# Designing a minibinder against ribonuclease VapC

The target is ribonuclease VapC from Methanomicrobia.

Target sequence: MKKYDIFLDASALVAYFNIEDEFHKVATEIIDTEQINLNLYTCDVTVLELQYVLWKKTDLPTAIDKTLGLVEAKDVTVLVSDIDDILSELEIFKLHPMPSFDALICSIMSRQGIELLVSFDREHFDAVNGIVRVESLKELKVKIGKK

Starting binder sequence: GDDEDKKFLERVKKKREELAALFNDEDGGGDFDFYYDIYIRLLLLRIKLLNEAKDKPPEIQEKFYAKKDELRALAKQVAVKMAAIEKEEEEAEQ

Folding the sequences together gives this model.
Amino acid sequence: MKKYDIFLDASALVAYFNIEDEFHKVATEIIDTEQINLNLYTCDVTVLELQYVLWKKTDLPTAIDKTLGLVEAKDVTVLVSDIDDILSELEIFKLHPMPSFDALICSIMSRQGIELLVSFDREHFDAVNGIVRVESLKELKVKIGKK
Amino acid sequence: GDDEDKKFLERVKKKREELAALFNDEDGGGDFDFYYDIYIRLLLLRIKLLNEAKDKPPEIQEKFYAKKDELRALAKQVAVKMAAIEKEEEEAEQ
Repeated sequence: MKKYDIFLDASALVAYFNIEDEFHKVATEIIDTEQINLNLYTCDVTVLELQYVLWKKTDLPTAIDKTLGLVEAKDVTVLVSDIDDILSELEIFKLHPMPSFDALICSIMSRQGIELLVSFDREHFDAVNGIVRVESLKELKVKIGKK
Repeated sequence: GDDEDKKFLERVKKKREELAALFNDEDGGGDFDFYYDIYIRLLLLRIKLLNEAKDKPPEIQEKFYAKKDELRALAKQVAVKMAAIEKEEEEAEQ
């Protein structure tokens, strides 16, 4: 069965780990799906953002526990950013002004050849060429089936 | 190869020992930010270690995973200290 690479941004991970999040059920459905063989990716900066947001939305022990668990999960690859990713995000920012972490994610995804993104940020990623943002399992199935 | 993996793991060991010494400093009754910095450095070191272990043969991955577990154990000790400080600060504000 073909594996599909998919990147998880901070919004997707916050939704997954915070049961009170508006998108919790949808994030869980996508991330935990057995219907599609997924290679899950995120990056070091996203992990730091996740820990901060979970801390403020829940509590510090929960944020640390979920963040440590994510980093050790066998089915998630945490990519390491470097200076070349930062330089590339500045070019993306010039074309599509957006939060710097969002532009960095796009840069890392491009370097890794990852097109699929789980994100509930409807404002910024849809303008970026080469990024296919999904916010539900149904949408994900449509996007991979169009091949 | 194998020699580069040993050098990398030795660097991880040295960094962990340095962070452990900072955490255990008897003169350093640090504030929240002091311990949070140690925790973040341990988290990033563990991320780098796991990234380097990716695609290595299982026998070699086991050596990396052992170092990962050592980093996790220290990070958990630091996290307990951080949570205790945060709780004390919350109670003082009430």

Every structure here, and the effect of every replacement, is computed rather than measured.

1. Replacing the binder's Y with S at position 36 is predicted to render it less potent at binding the target than the starting design. The tyrosine, on helix 2, hydrogen bonds to the target's Q51. Serine, probably too short to reach, finds no lasting partner, and the binder's L43 also leaves the target's T67. We keep the tyrosine.

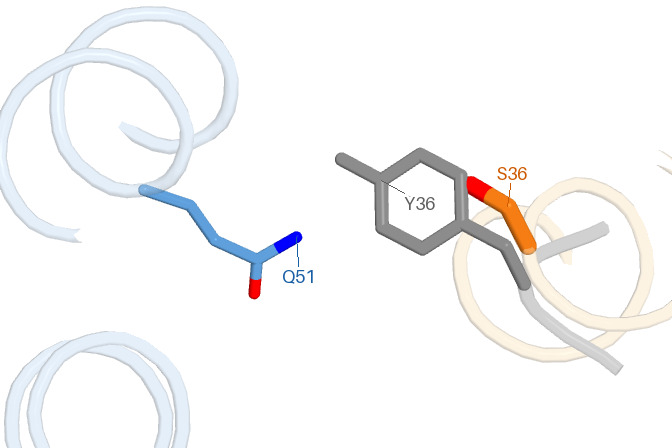
Y to S at position 36 beside the target's Q51, with the old side chain gray, the new one orange and target residues blue. These views use one predicted model apiece and draw its polar contacts as dashes; only those that persist from model to model count as bonds in the text.

2. Owing to K to A at position 48, the modelled complex weakens greatly. This helix 2 lysine only grazes the target's V80, yet without it the binder cannot be placed reliably on the target. So light a contact does not explain so large a loss. The lysine stays.

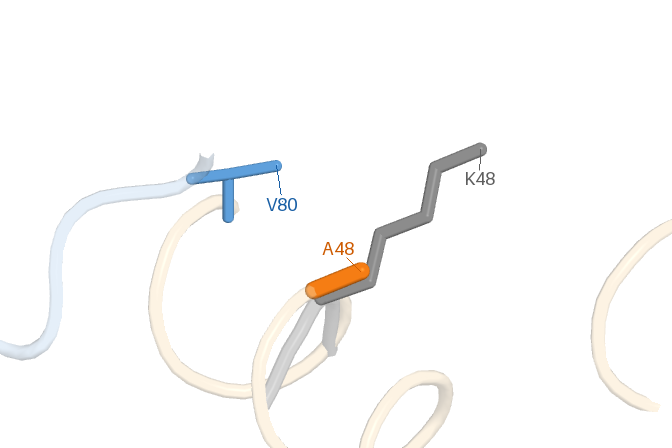
K to A at position 48, beside the target's V80.

3. With F to I at position 32, the binder's predicted hold on the target loosens sharply. The phenylalanine, on helix 2, lies against the target's W55 and L60, while the mutant has no dependable binding arrangement. Isoleucine is hydrophobic too, so its shorter, branched shape may be the problem. We stay with the starting design.

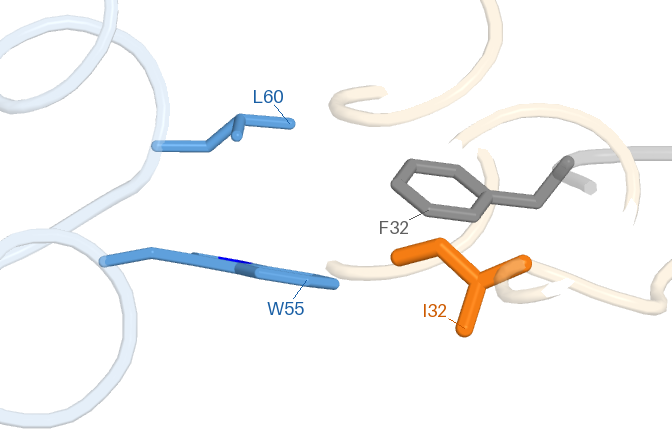
F to I at position 32, beside the target's W55 and L60.

4. With A to I at position 83, the binder's predicted affinity rises. Alanine, on helix 3, hardly reaches the target's L60. Isoleucine settles against the target's L60, P61 and I64, and the binder's neighbouring M82 now meets I64 too. The larger side chain seems to cover hydrophobic surface that alanine leaves open. This mutant becomes the best design so far.

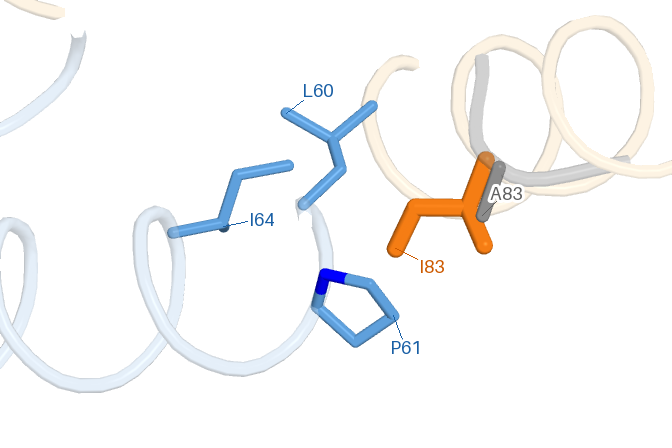
A to I at position 83, beside the target's L60, P61 and I64.

5. Against the best design so far, the mutant with R to M at position 46 wins on predicted affinity. This helix 2 position gives up a salt bridge with the target's E72 but still rests against it. The binder's K54 trades packing for a hydrogen bond with the target's T77, its Y36 loses the bond to Q51, and its D69 comes near the like-charged E72. These mixed changes offer no clear explanation. We carry the methionine forward.

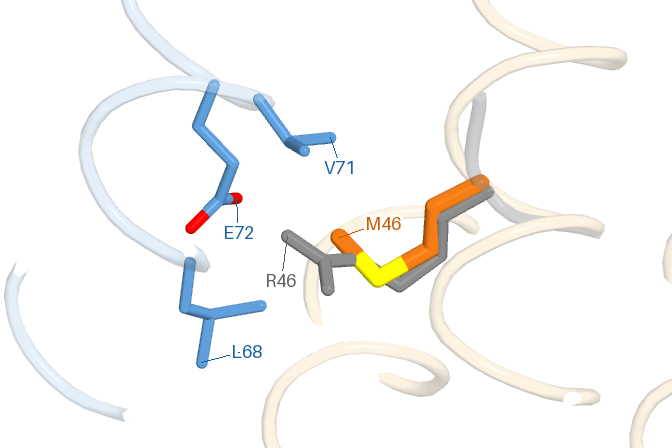
R to M at position 46, beside the target's L68, V71 and E72.

6. Together, L to A at position 44 and I to M at position 47 are expected to leave the binder about as potent as the best design so far. Alanine drops the contact with the target's L48, while flexible methionine keeps isoleucine's target partners, D44, V47, V71 and V78. This helix 2 pair is tolerated, but we keep neither replacement.

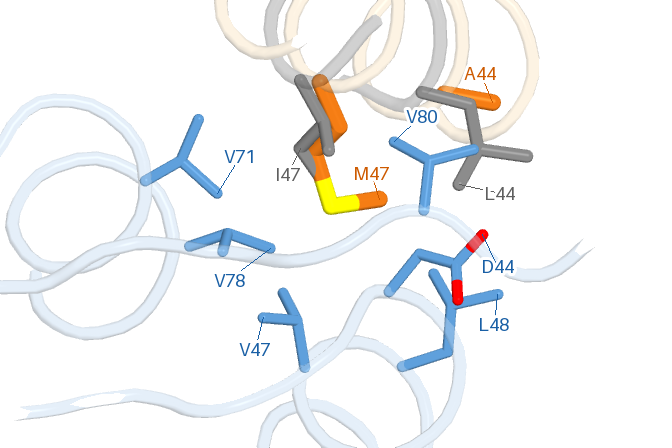
L to A at position 44 and I to M at position 47, beside the target's D44, V47, L48, V71 and V78.

7. With F to M at position 32 and L to V at position 43, the modelled complex stays about as stable as before. Methionine holds on to the target's W55 but loses L60. Valine, also on helix 2, only brushes the target's T67 and V71. New packing, of the binder's Y36 on W55 and its M46 on V71, may compensate. Neither replacement goes forward.

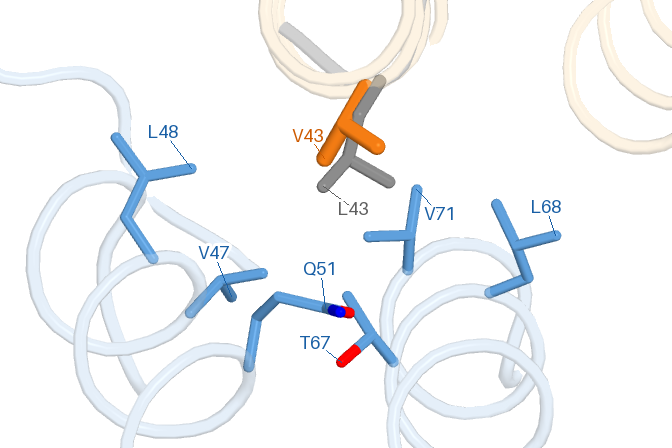
L to V at position 43, beside the target's V47, T67, L68 and V71.

8. With I to N at position 47 and K to V at position 76, the binder's computed hold is essentially unchanged. Asparagine gives up the target's D44, V47 and V71, but stays against V78 and hydrogen bonds to its backbone, perhaps offsetting the lost packing. On helix 3, lysine and valine alike only skim the target's L68. We set this mutant aside.

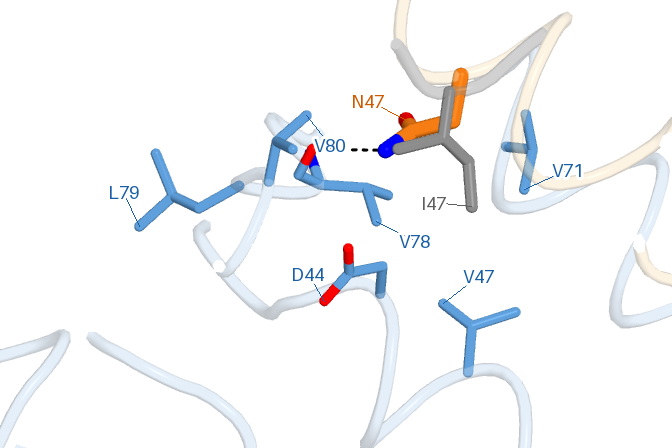
I to N at position 47, beside the target's D44, V47, V71 and V78.

9. With Y to L at position 36, predicted affinity stays about where it was. Leucine has no stable target contact, but in the best design so far the tyrosine itself hardly meets the target's Q51. The earlier loss with serine may reflect the hydrogen bond present in that design, or serine's smaller size and weaker preference for helices. Tyrosine remains.

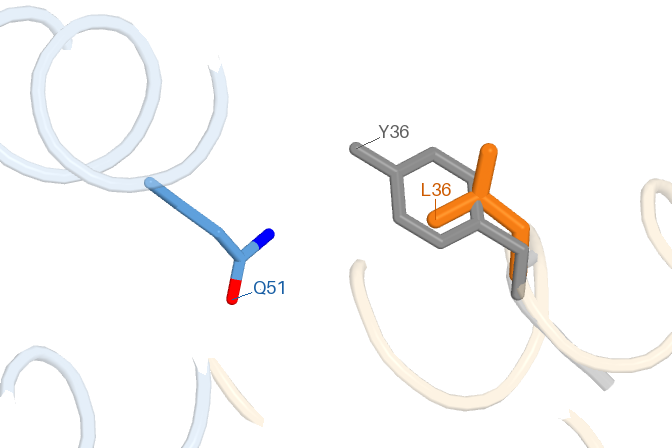
Y to L at position 36, beside the target's Q51.

10. Against the best design so far, the mutant with L to F at both positions 43 and 44 loses on predicted affinity. The rings keep the leucines' target partners and add V47 and D44, respectively. However, the binder's Y39 loses its hydrogen bond to the target's Q51, its I40 leaves L48, and its I47 leaves V47. The combined bulk may displace these neighbours, and we keep both leucines.

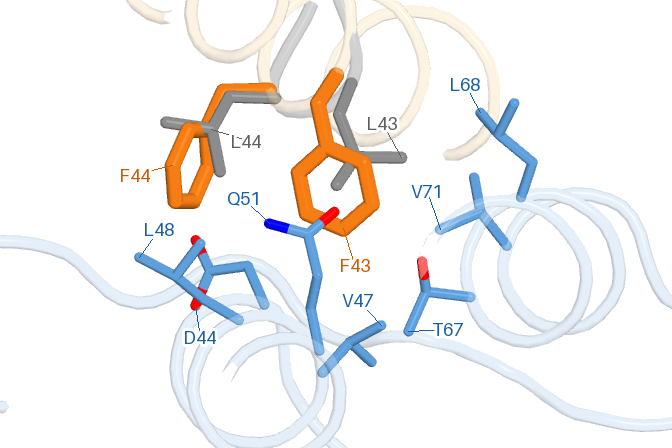
L to F at positions 43 and 44, beside the target's D44, V47, L48, T67 and V71.

11. On its own, L to V at position 43 is predicted to leave the binder about as potent as the best design so far. Again, contact with the target's T67 and V71 becomes faint while the binder's M46 picks up V71. Since mutant 7 fares similarly, its methionine at position 32 also appears roughly neutral. Leucine stays.

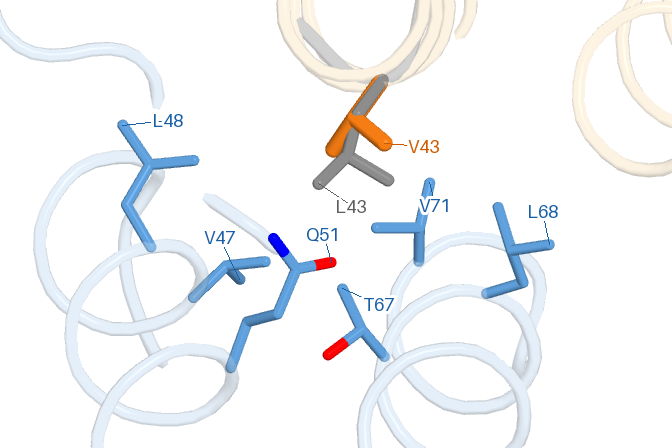
L to V at position 43, beside the target's V47, T67, L68 and V71.

12. After I to V at position 83, the modelled complex remains about as strong as before. Valine, one carbon smaller, still covers the target's L60 and P61 but no longer reaches I64, and the binder's Y39 gains the target's L68. Reaching I64 from position 83 therefore seems dispensable. We continue with isoleucine.

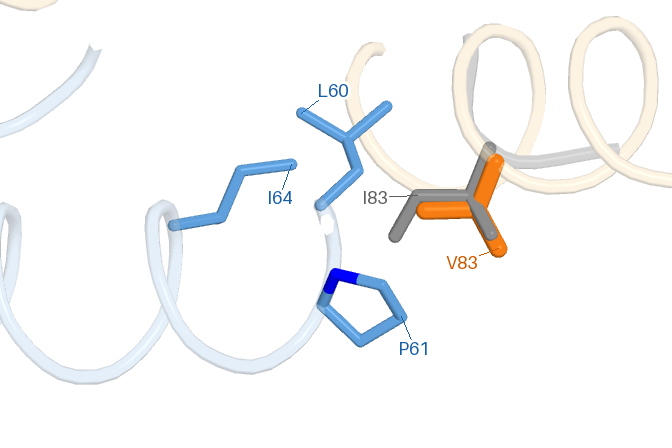
I to V at position 83, beside the target's L60, P61 and I64.

13. With Y to F at position 39 and A to G at position 79, the binder's predicted hold is much the same. Lacking the hydroxyl, phenylalanine cannot hydrogen bond to the target's Q51, but it keeps the packing on Q51 and I64 and adds L68. Glycine, on helix 3, scarcely reaches I64. The binder's Y36 regains its bond to Q51, which may help balance the losses. Neither replacement is kept.

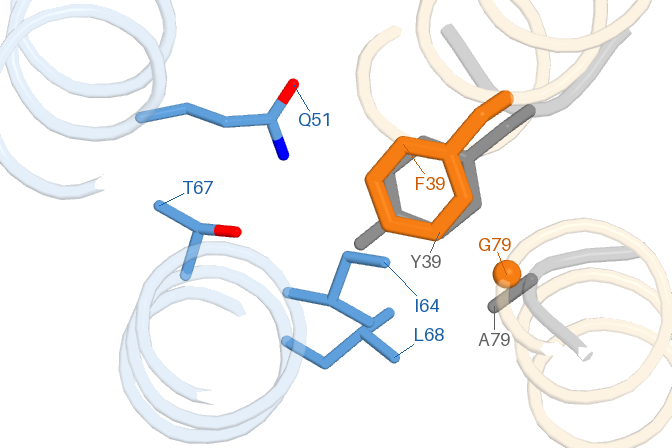
Y to F at position 39 and A to G at position 79, beside the target's Q51, I64 and L68.

14. With D to G at position 27, computed affinity stays roughly level. This position lies in a binder loop, and neither residue makes lasting contact with the target, which probably explains why removing the charge matters so little. The best design so far stands.

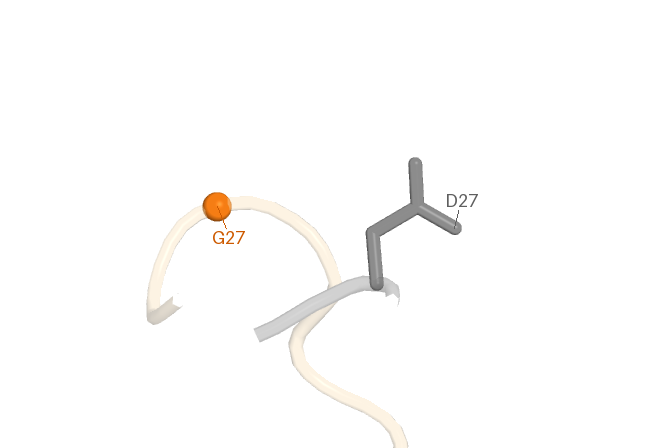
D to G at position 27, with the old binder laid onto the new pose and no target residue near enough to draw.

15. Against the best design so far, the mutant with I to L at position 83 loses on predicted affinity. Leucine keeps the target's L60 and P61 and misses I64, but so does the tolerated valine. Here the binder's E86 also stops packing against the target's W55. Branching next to the backbone, which isoleucine and valine share, may fit this spot better. Isoleucine stays.

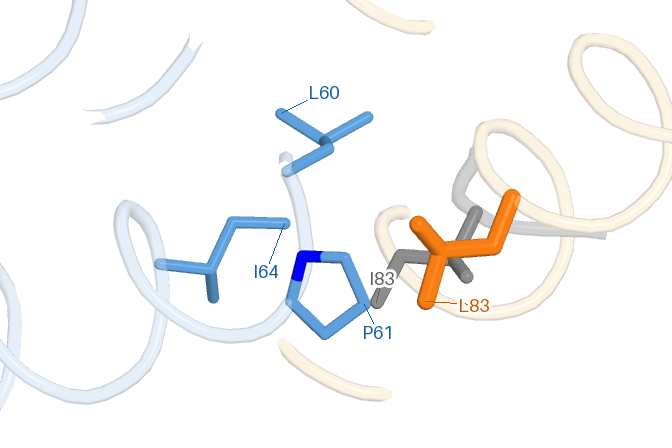
I to L at position 83, beside the target's L60, P61 and I64.

16. Combining F to M at position 32 with I to W at position 47 is predicted to render the binder far less potent than the best design so far. Methionine retains the target's W55 and L60. Tryptophan keeps isoleucine's partners and adds the target's L48, but the binder's L44 shifts off L48, and its L43 loses T67 and V71. Since methionine is tolerated in mutant 7, crowding by tryptophan is the likelier cause, though it is not tested alone. We keep neither.

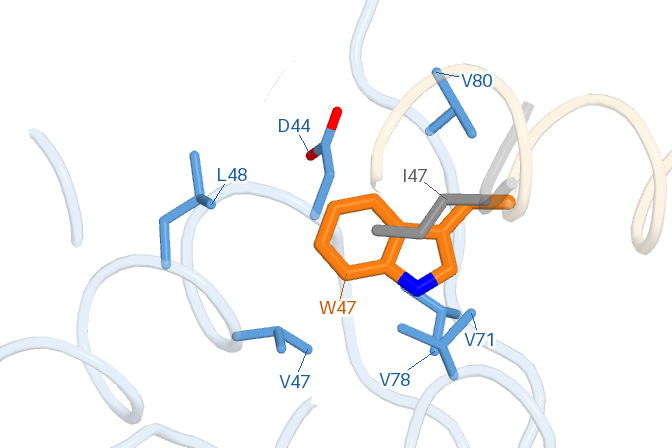
I to W at position 47, beside the target's D44, V47, L48, V71 and V78.

17. Owing to I to N at position 40 and N to Y at position 51, the modelled complex strengthens. Asparagine keeps the contact with the target's L48 and hydrogen bonds to its Q51, as the binder's Y39 gives up that bond. Further along helix 2, tyrosine loses a bond to the target's V78 backbone but lies across L79 as well as V80. The binder's Y36 and K48 also settle against the target's W55 and V80, respectively. We cannot divide the credit, and both replacements go forward.

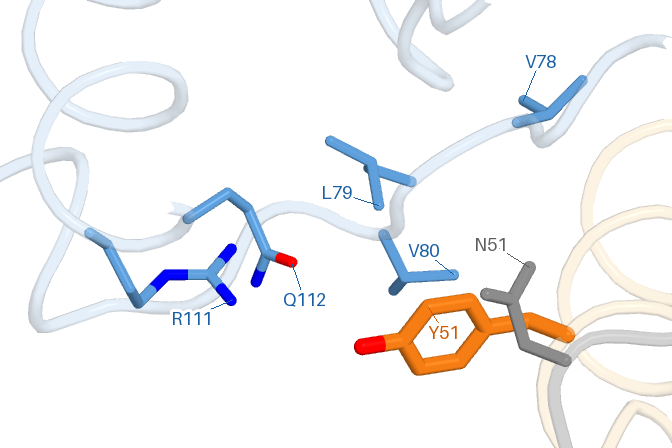
N to Y at position 51, beside the target's V78, L79, V80, R111 and Q112.

18. With L to I at position 44 and L to G at position 50, the binder's predicted hold loosens. Isoleucine only grazes the target's L48, and glycine abandons its V71 and E72. The binder's N40 also leaves L48, and its K68 loses a salt bridge with E72. Lost packing and glycine's tendency to destabilize helices could both contribute. We keep both leucines.

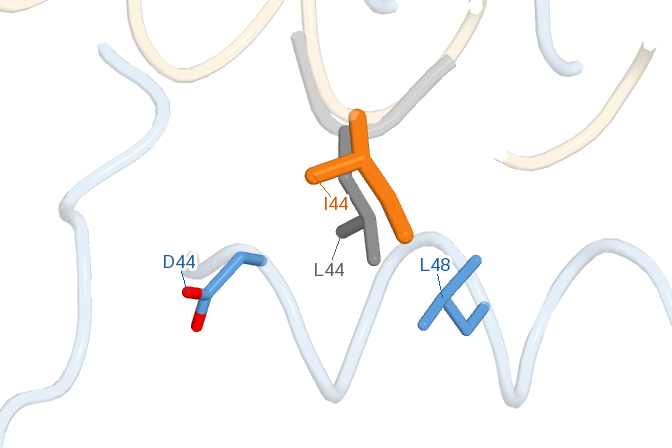
L to I at position 44, beside the target's D44 and L48.

The best design overall is mutant 17, which is predicted to bind far better than the starting design, with a confidently modelled interface. It carries I to N at position 40, R to M at position 46, N to Y at position 51 and A to I at position 83.

Final binder sequence: GDDEDKKFLERVKKKREELAALFNDEDGGGDFDFYYDIYNRLLLLMIKLLYEAKDKPPEIQEKFYAKKDELRALAKQVAVKMIAIEKEEEEAEQ

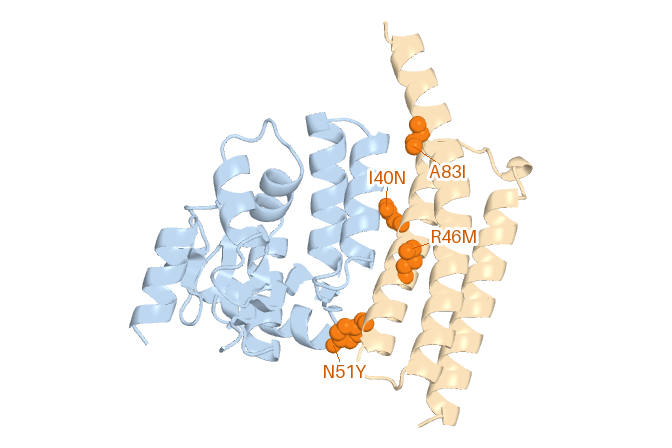
The whole final complex, with the target pale blue, the binder pale orange and side chains that differ from the start as orange spheres.

So what does this target want? The predictions favor two binder helices covering a largely hydrophobic surface. At one end, they favor isoleucine or valine at position 83 against the target's L60 and P61, and phenylalanine or methionine at 32 against its W55. In the middle, binder L44, I47 and L50 cover the target's L48, V47, V71 and V78. Methionine is preferred to arginine at 46, while binder K68 and R72 supply salt bridges to the target's E72. Asparagine at 40, bonding to the target's Q51, is favored as a pair with tyrosine at 51, lying on its L79 and V80.

The predictions also favor keeping lysine at 48, and avoiding isoleucine at 32, serine at 36 and leucine at 83. From paired replacements, and so less certainly, they warn against large aromatic rings at 43, 44 and 47, where smaller side chains are tolerated, and against combining isoleucine at 44 with glycine at 50.